A lone phenylalanine, set in a helix among charged residues, marks this site on a DUF1476 domain-containing protein from Alphaproteobacteria. The binder was a nanobody. All structures and outcomes here were computed, and none came from an assay.

Target: MTTFDDRKNAFEKKYAHDEEMLFKAVARRNRLVGLWAAELLGKSGSEADAYAKEIVLADLKLPGPDDVIERLEADLGARADAATIRAKLDELLPVAKAQLIAELDDQEG

Starting nanobody: EVQLVESGGGLVKPGGSLRLSCAASGFTFDNPIMAWFRQAPGKEREFVSAIIIEDIIAYADSVKGRFTISRDNAKNSLYLQMNSLRAEDTAVYYCAALEYRNRRPKFNEESMYWGQGTLVTVSS

Predicted starting complex, target first:
């Protein structure tokens, strides 16, 4: 039986120094936090998906805020403060890593 | 080691179509970010389109609905299908791929490998 902790530990053992996989994990986390923020903004379906994609893009660069927290603070206003946003990011990183491992296991069979 | 080679540029009439290709080599796994940029004479290089992690696709507003980015991982190739071309699409088009030097790389010239470019001219 593979648990959340088993998948997190597998990621760390296999990919601790793999820059590409670490980058993928952060991008996945950003999509997840974007979906969370979209819900707070009252977005659903394709609107929520579009918003989450924008959060992933914001972390990669472009003129303007180049920090996911700055973007989310601006968008969410009173709906969540920076401490709440940071806590959600911390919560979602291991979730993202576990999801990536599950997807790689499915591909490798 | 990383090499990006663009092809498919040329002269095309307004309203026409063109397909750009970019052959990539030197990557050990799928590159999570590949992109097209362009630079018109006398202007700064500007973003056109990207395929990024999770198969998220981004387009500049000026090309949305007319250009389609795609990727063939088996051939390590990136494509840009350009339809309904306009004179303002005239530019050198560059293929770009993310360089993984930093744990939090950014979409900028310092963080990207670049190809040599291929010229697209849209003219009557």
């Amino acid at each position: 039986m593979t648990t959340f902790d088993d998948r997190k530990n597998a990621f760390e053992k296999k990919y601790a120094h793999d820059e590409e996989m670490l980058f993928k994990a952060v991008a996945r986390r950003n999509r997840l936090v974007g979906l969370w923020a979209a819900e707070l903004l009252g977005k659903s379906g394709s609107e929520a998906d579009a918003y989450a994609k924008e959060i992933v893009l914001a972390d990669l660069k472009l003129p303007g805020p180049d920090d996911v927290i700055e973007r989310l603070e601006a968008d969410l206003g009173a709906r969540a403060d920076a401490a709440t946003i940071r806590a959600k990011l911390d919560e979602l990183l291991p979730v993202a890593k576990a999801q990536l491992i599950a997807e790689l296991d499915d591909q490798e069979g | 080691e990383v090499q990006l080679v663009e092809s498919g540029g040329g002269l095309v009439k307004p309203g026409g179509s063109l397909r750009l290709s970019c052959a990539a080599s030197g990557f050990t796994f799928d590159n999570p970010i590949m992109a097209w940029f362009r630079q018109a004479p006398g202007k700064e290089r500007e973003f056109v389109s990207a395929i990024i992690i999770e198969d998220i696709i981004a387009y500049a507003d000026s090309v949305k609905g007319r250009f389609t980015i795609s990727r063939d991982n088996a051939k390590n190739s990136l494509y840009l299908q350009m339809n309904s071309l306009r004179a303002e699409d005239t530019a050198v088009y560059y293929c770009a791929a993310l360089e993984y030097r930093n744990r939090r790389p950014k979409f900028n010239e310092e963080s990207m490998y670049w190809g040599q470019g291929t010229l697209v001219t849209v003219s009557s």

Numbering runs sequentially along each chain, without an antibody scheme. Each variant was made from the best design so far, the working design, and its swaps were kept only where stated.

With p.Tyr100Glu and p.Phe107Trp in CDR3, the nanobody was likely a poorer binder than the start. Tyr100 had rested against target Glu19, Glu20 and Phe23, and Phe107 against target Leu60 and Lys61. No reliable pose emerged. Glutamate may have been repelled by those acids, although the larger tryptophan could also have been responsible.

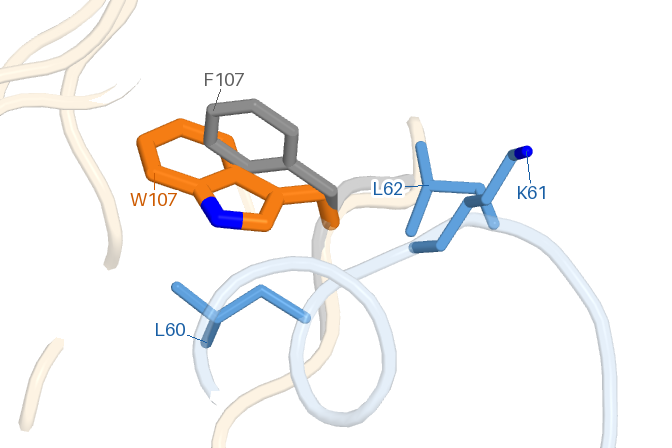
The p.Phe107Trp swap beside target Leu60, Lys61 and Leu62, with the old side chain gray, the new one orange and the target blue. Here and below, any dashes link polar atoms that lie close in one sampled model; the text counts only contacts that most of the models share.

Once CDR3 acquired p.Pro105Asn, the complex was predicted to be about as stable as before. Asparagine still met target Phe23, so that contact apparently did not require proline. The pose shifted, and binder Lys106 lost its hydrogen bond to the target's Asp66 backbone.

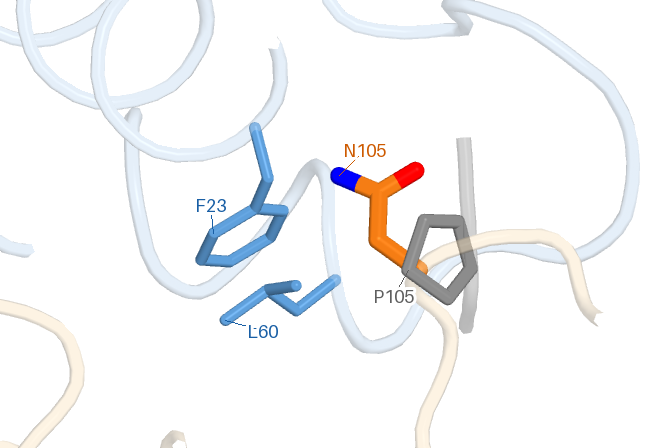
The p.Pro105Asn swap near target Phe23 and Leu60.

Next, p.Glu54Thr in CDR2 and p.Pro105Gly in CDR3 were examined, and predicted binding was diminished. Binder Glu54 had lacked a steady partner, whereas Pro105 had leaned on target Phe23. Glycine may have removed that packing and loosened the loop, but this variant could not be placed with confidence.

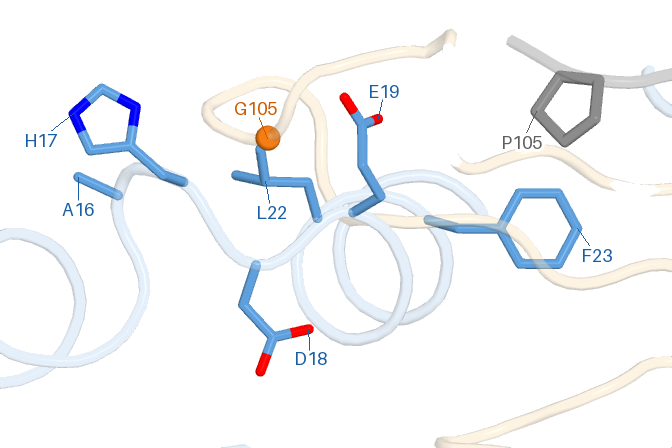
The p.Pro105Gly swap, overlaid on the earlier pose, near target Glu19, Leu22 and Phe23.

Introduced into CDR3, p.Arg104His did not appreciably alter modelled binding. Arginine's salt bridge to target Asp59 gave way to glancing contacts with Asp59 and Pro65, suggesting that the bridge had contributed little.

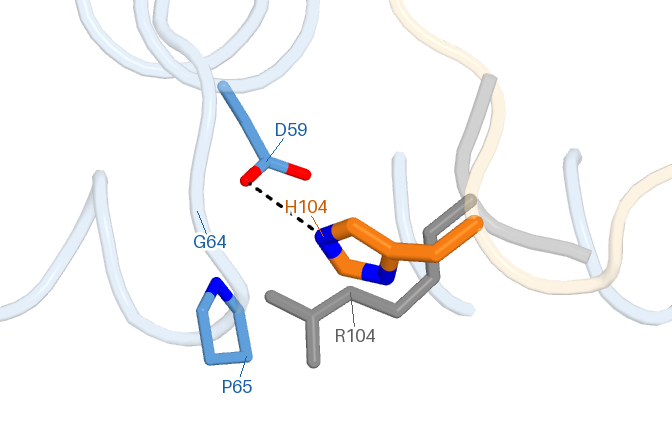
The p.Arg104His swap beside target Asp59, Gly64 and Pro65.

With p.Glu54Trp and p.Phe107Leu made together, expected binding was essentially untouched. In a shifted pose, tryptophan reached target Ala27 and Arg28. Leucine gave up target Lys61 but kept the packing and backbone hydrogen bond with Leu60. Gains and losses may have cancelled.

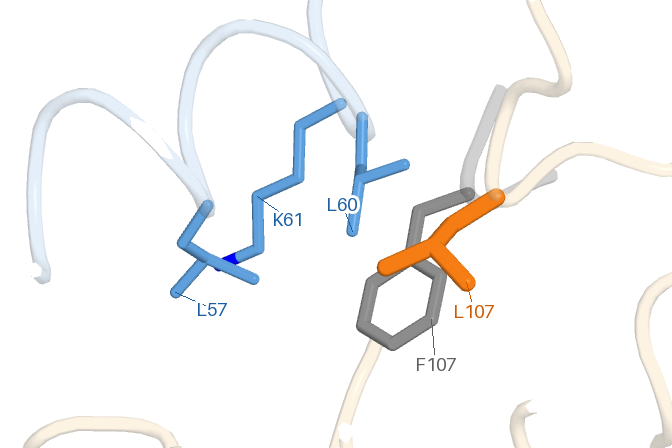
The p.Phe107Leu swap with target Leu57, Leu60 and Lys61.

Predicted binding after p.Phe29Ser and p.Ile33Val, both in CDR1, was better than the working design's. Phe29 had only grazed target Glu20, while serine hydrogen-bonded to it, plausibly a better match for a carboxylate. Valine retained the contact with target Phe23, and the pose shifted, bringing binder Ile56 against target Arg31. Neither swap was tested alone, and both were carried forward.

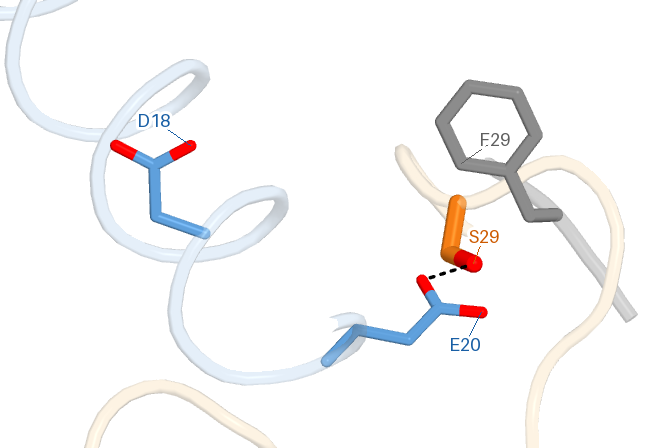
The p.Phe29Ser swap near target Asp18 and Glu20.

The variant carrying p.Ile53Val in CDR2 and p.Phe107Tyr in CDR3 was likely a far poorer binder. Ile53 had lain against target Lys24 and Arg28, and Phe107 against target Leu57 and Leu60. Valine has less reach, and tyrosine's hydroxyl might sit badly among leucines, but without a dependable pose both explanations remained guesses.

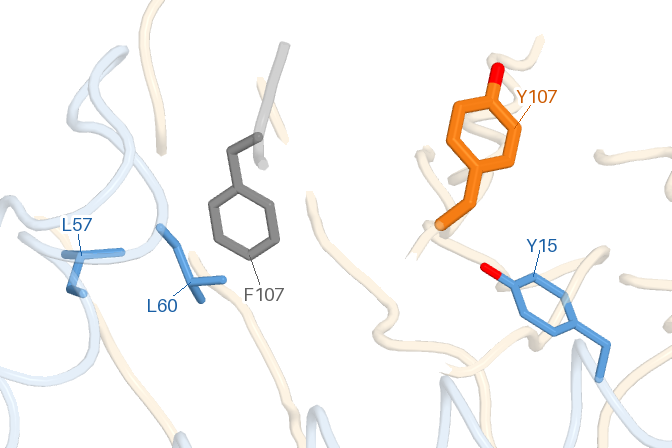
The p.Phe107Tyr swap, overlaid on the earlier pose, near target Tyr15, Leu57 and Leu60.

When the binder acquired p.Glu54Thr and p.Lys106Asn, the modelled complex was less stable. Threonine lost the hydrogen bond that binder Glu54 had by then formed with target Gln107. In CDR3, asparagine kept target Leu60 but lost lysine's salt bridges to Asp59 and Asp67 and its bond to the Asp59 backbone. That acidic patch probably preferred a positive charge.

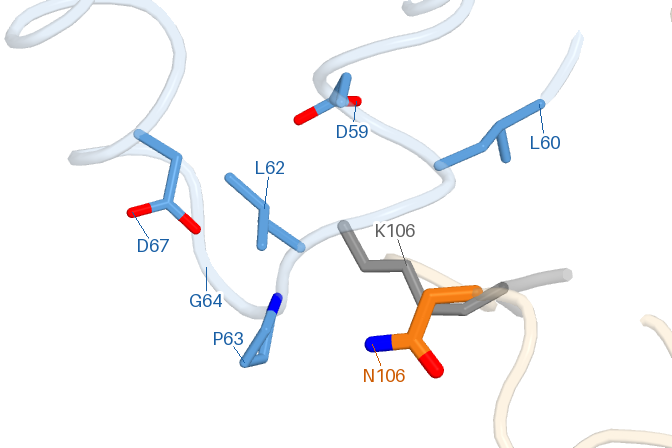
The p.Lys106Asn swap beside target Asp59, Leu60 and Asp67.

The pair p.Ile56Val in CDR2 and p.Tyr100Trp in CDR3 came next, and it diminished computed binding. Valine held on to target Arg31 and Val56 and added Lys53. Tryptophan kept target Glu20 and Phe23 but lost Glu19, while framework Phe47 left target Lys61. The larger ring may have fitted less well, though these mixed changes did not settle it.

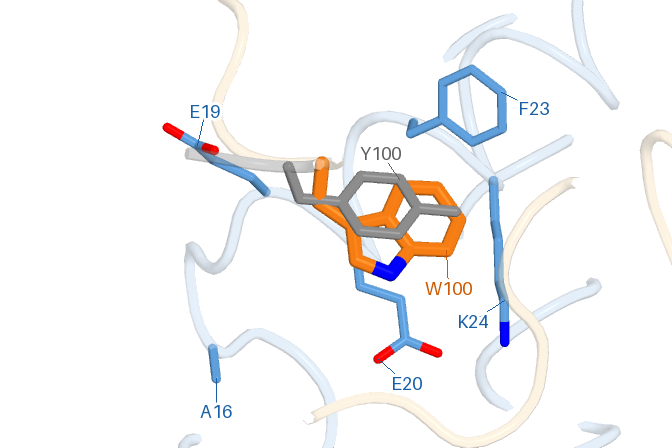
The p.Tyr100Trp swap with target Glu19, Glu20 and Phe23.

Swapped into the working design, p.Ile53Leu and p.Pro105Arg impaired predicted binding. Leucine kept target Lys24 and exchanged Arg28 for Ala27, while arginine stayed on target Phe23. Binder Ser29 lost its hydrogen bond to target Glu20, a possible cost that could have come from either swap.

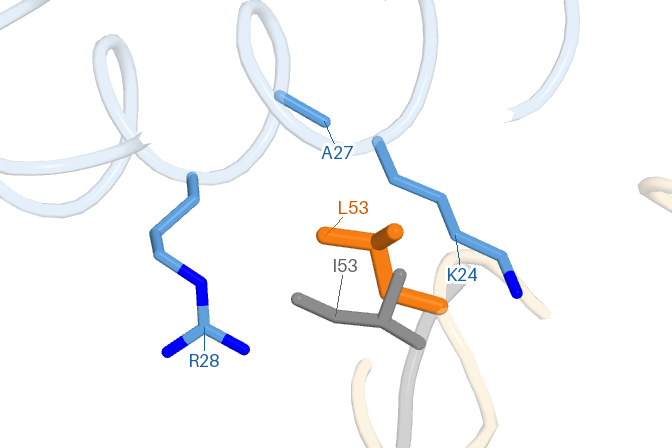
The p.Ile53Leu swap near target Lys24, Ala27 and Arg28.

With p.Ile53Trp and p.Arg104Asp in place, binding was expected to be compromised. Ile53 had contacted target Lys24 and Arg28, and Arg104 had packed against target Pro65 and bonded to its backbone. The new pose was uncertain. Tryptophan might have crowded the helix, or aspartate might have been repelled by nearby target acids.

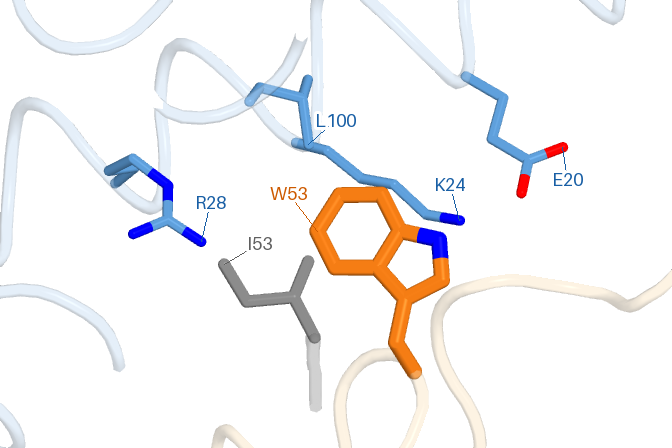
The p.Ile53Trp swap, overlaid on the earlier pose, near target Lys24, Arg28 and Leu100.

Computed binding after p.Ile52Asp in CDR2 was far worse than the working design's. Isoleucine had sat against target Leu60, and no convincing pose survived its replacement. Burying a carboxylate against a hydrophobic surface is costly, the likeliest explanation for this single swap's effect.

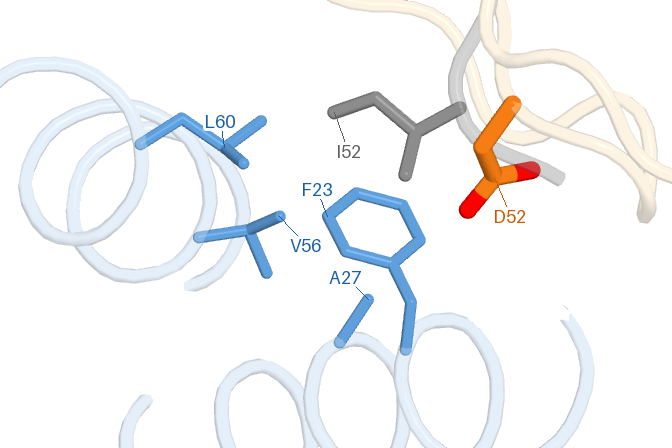
The p.Ile52Asp swap, overlaid on the earlier pose, among target Phe23, Ala27, Val56 and Leu60.

With p.Val33Tyr and p.Tyr100Asn, the nanobody was likely a much poorer binder. Both original residues had touched target Phe23, and the variant gave no trustworthy pose. Added bulk in CDR1, a missing ring in CDR3, or both could have spoiled the fit around that phenylalanine.

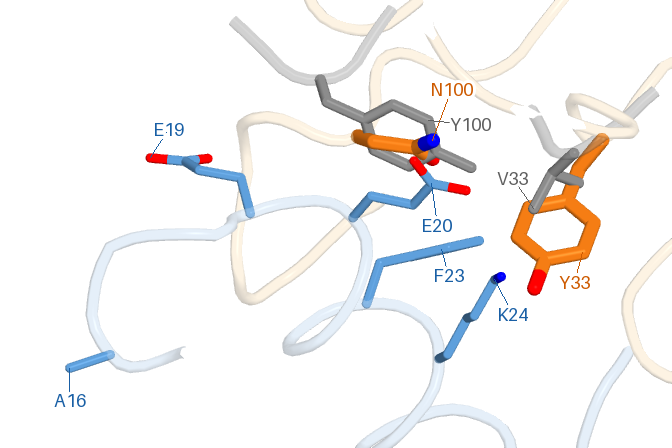
The p.Val33Tyr and p.Tyr100Asn swaps near target Glu19, Glu20 and Phe23.

Once CDR2 acquired p.Ala58Leu, the complex was predicted to be far more stable. Alanine had reached only target Leu57, whereas leucine spanned Lys53, Val56 and Leu57, presumably filling space along that helix. Binder Val33 gained target Lys24, and binder Arg103 gained a backbone hydrogen bond to target Tyr15, although Ile52 and Ile56 in CDR2 lost some packing. The swap joined the working design.

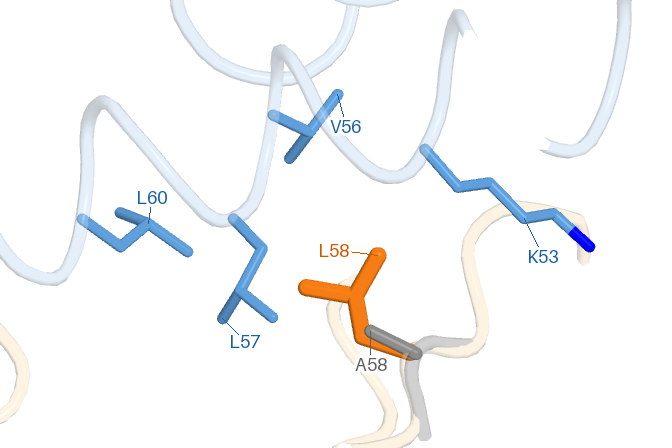
The p.Ala58Leu swap beside target Lys53, Val56 and Leu57.

Then p.Arg103Pro in CDR3 was examined, and modelled binding was largely unaffected. Proline lost the backbone bond to target Tyr15 and merely brushed Tyr15 and Glu19, so that bond seemed dispensable.

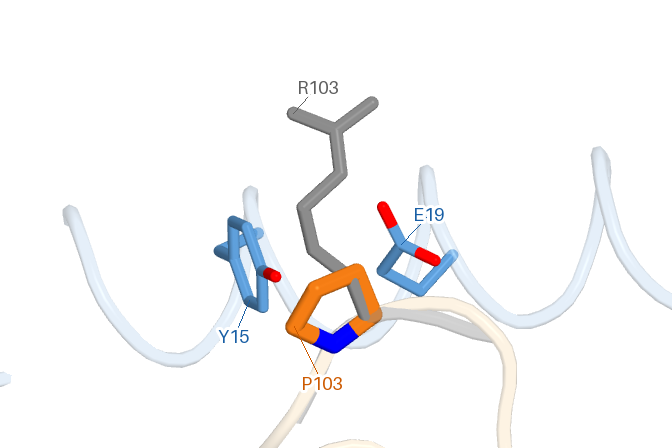
The p.Arg103Pro swap with target Tyr15 and Glu19.

Introduced together, p.Ile53Leu in CDR2 and p.Leu98Ile in CDR3 boosted predicted binding. Leu53 touched target Arg28 as well as Lys24, Ile98 stayed on target Phe23, and binder Ile52 and Ile56 settled onto target Ala27. Snugger packing along this helix may explain the gain. Leu53 had fared worse alongside p.Pro105Arg, so its partner swap or the background apparently mattered. Both swaps were kept.

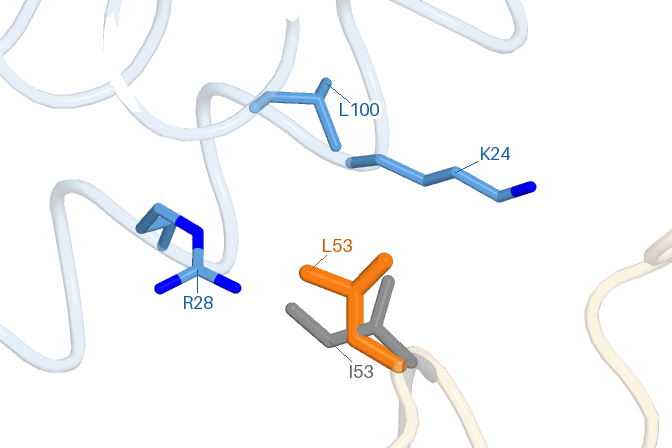
The p.Ile53Leu swap near target Lys24, Arg28 and Leu100.

With p.Tyr59Lys made in CDR2, binding was expected to be compromised. Tyrosine had only skimmed target Leu57, and lysine did little more with target Glu54 and Leu57, so local contacts did not explain the result. Farther away, binder Arg103 and Arg104 lost their backbone hydrogen bonds to target Tyr15 and Glu19, hinting at an indirect effect.

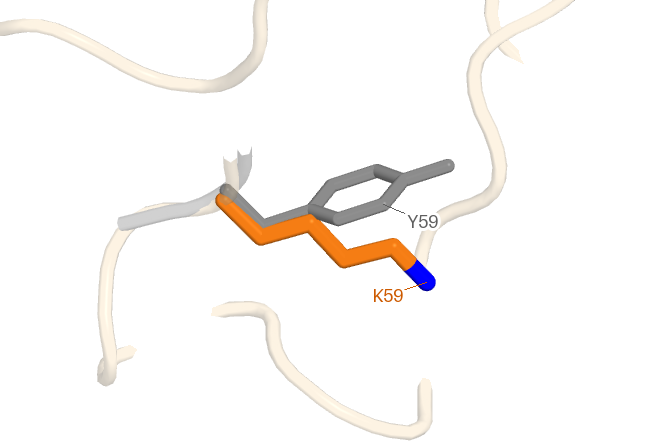
The p.Tyr59Lys swap, with no target residue close enough to draw.

The best design overall combined p.Phe29Ser, p.Ile33Val, p.Ile53Leu, p.Ala58Leu and p.Leu98Ile. It had a confidently modelled interface and was predicted to bind far better than the start.

Final nanobody: EVQLVESGGGLVKPGGSLRLSCAASGFTSDNPVMAWFRQAPGKEREFVSAIILEDIILYADSVKGRFTISRDNAKNSLYLQMNSLRAEDTAVYYCAAIEYRNRRPKFNEESMYWGQGTLVTVSS

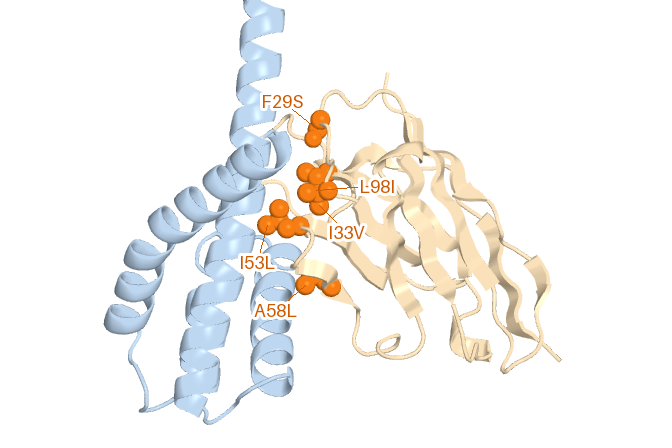
The whole final complex, with the target pale blue, the binder pale orange and side chains differing from the start as orange spheres.

The predictions favored hydrophobic coverage of two target helices. On one, binder Val33, Ile98, Tyr100 and Pro105 surrounded target Phe23, while the aliphatic CDR2 residues Ile52, Leu53 and Ile56 covered target Lys24, Ala27, Arg28 and Arg31. On the other, binder Leu58, the clearest single gain, lay across target Lys53, Val56 and Leu57, and binder Phe107 held target Leu60 through packing and a backbone bond. Around this core, the models favored a small hydrogen-bond donor at binder position 29 facing target Glu20, and lysine at 106 facing target Asp59.

Binder positions 103 and 104 each tolerated losing arginine. The predictions argued directly against aspartate at binder position 52 and lysine at 59. With less certainty, because those swaps came in pairs, they also argued against replacing Tyr100, putting bulky rings at 33 or 53, using glycine or arginine at 105, and enlarging Phe107.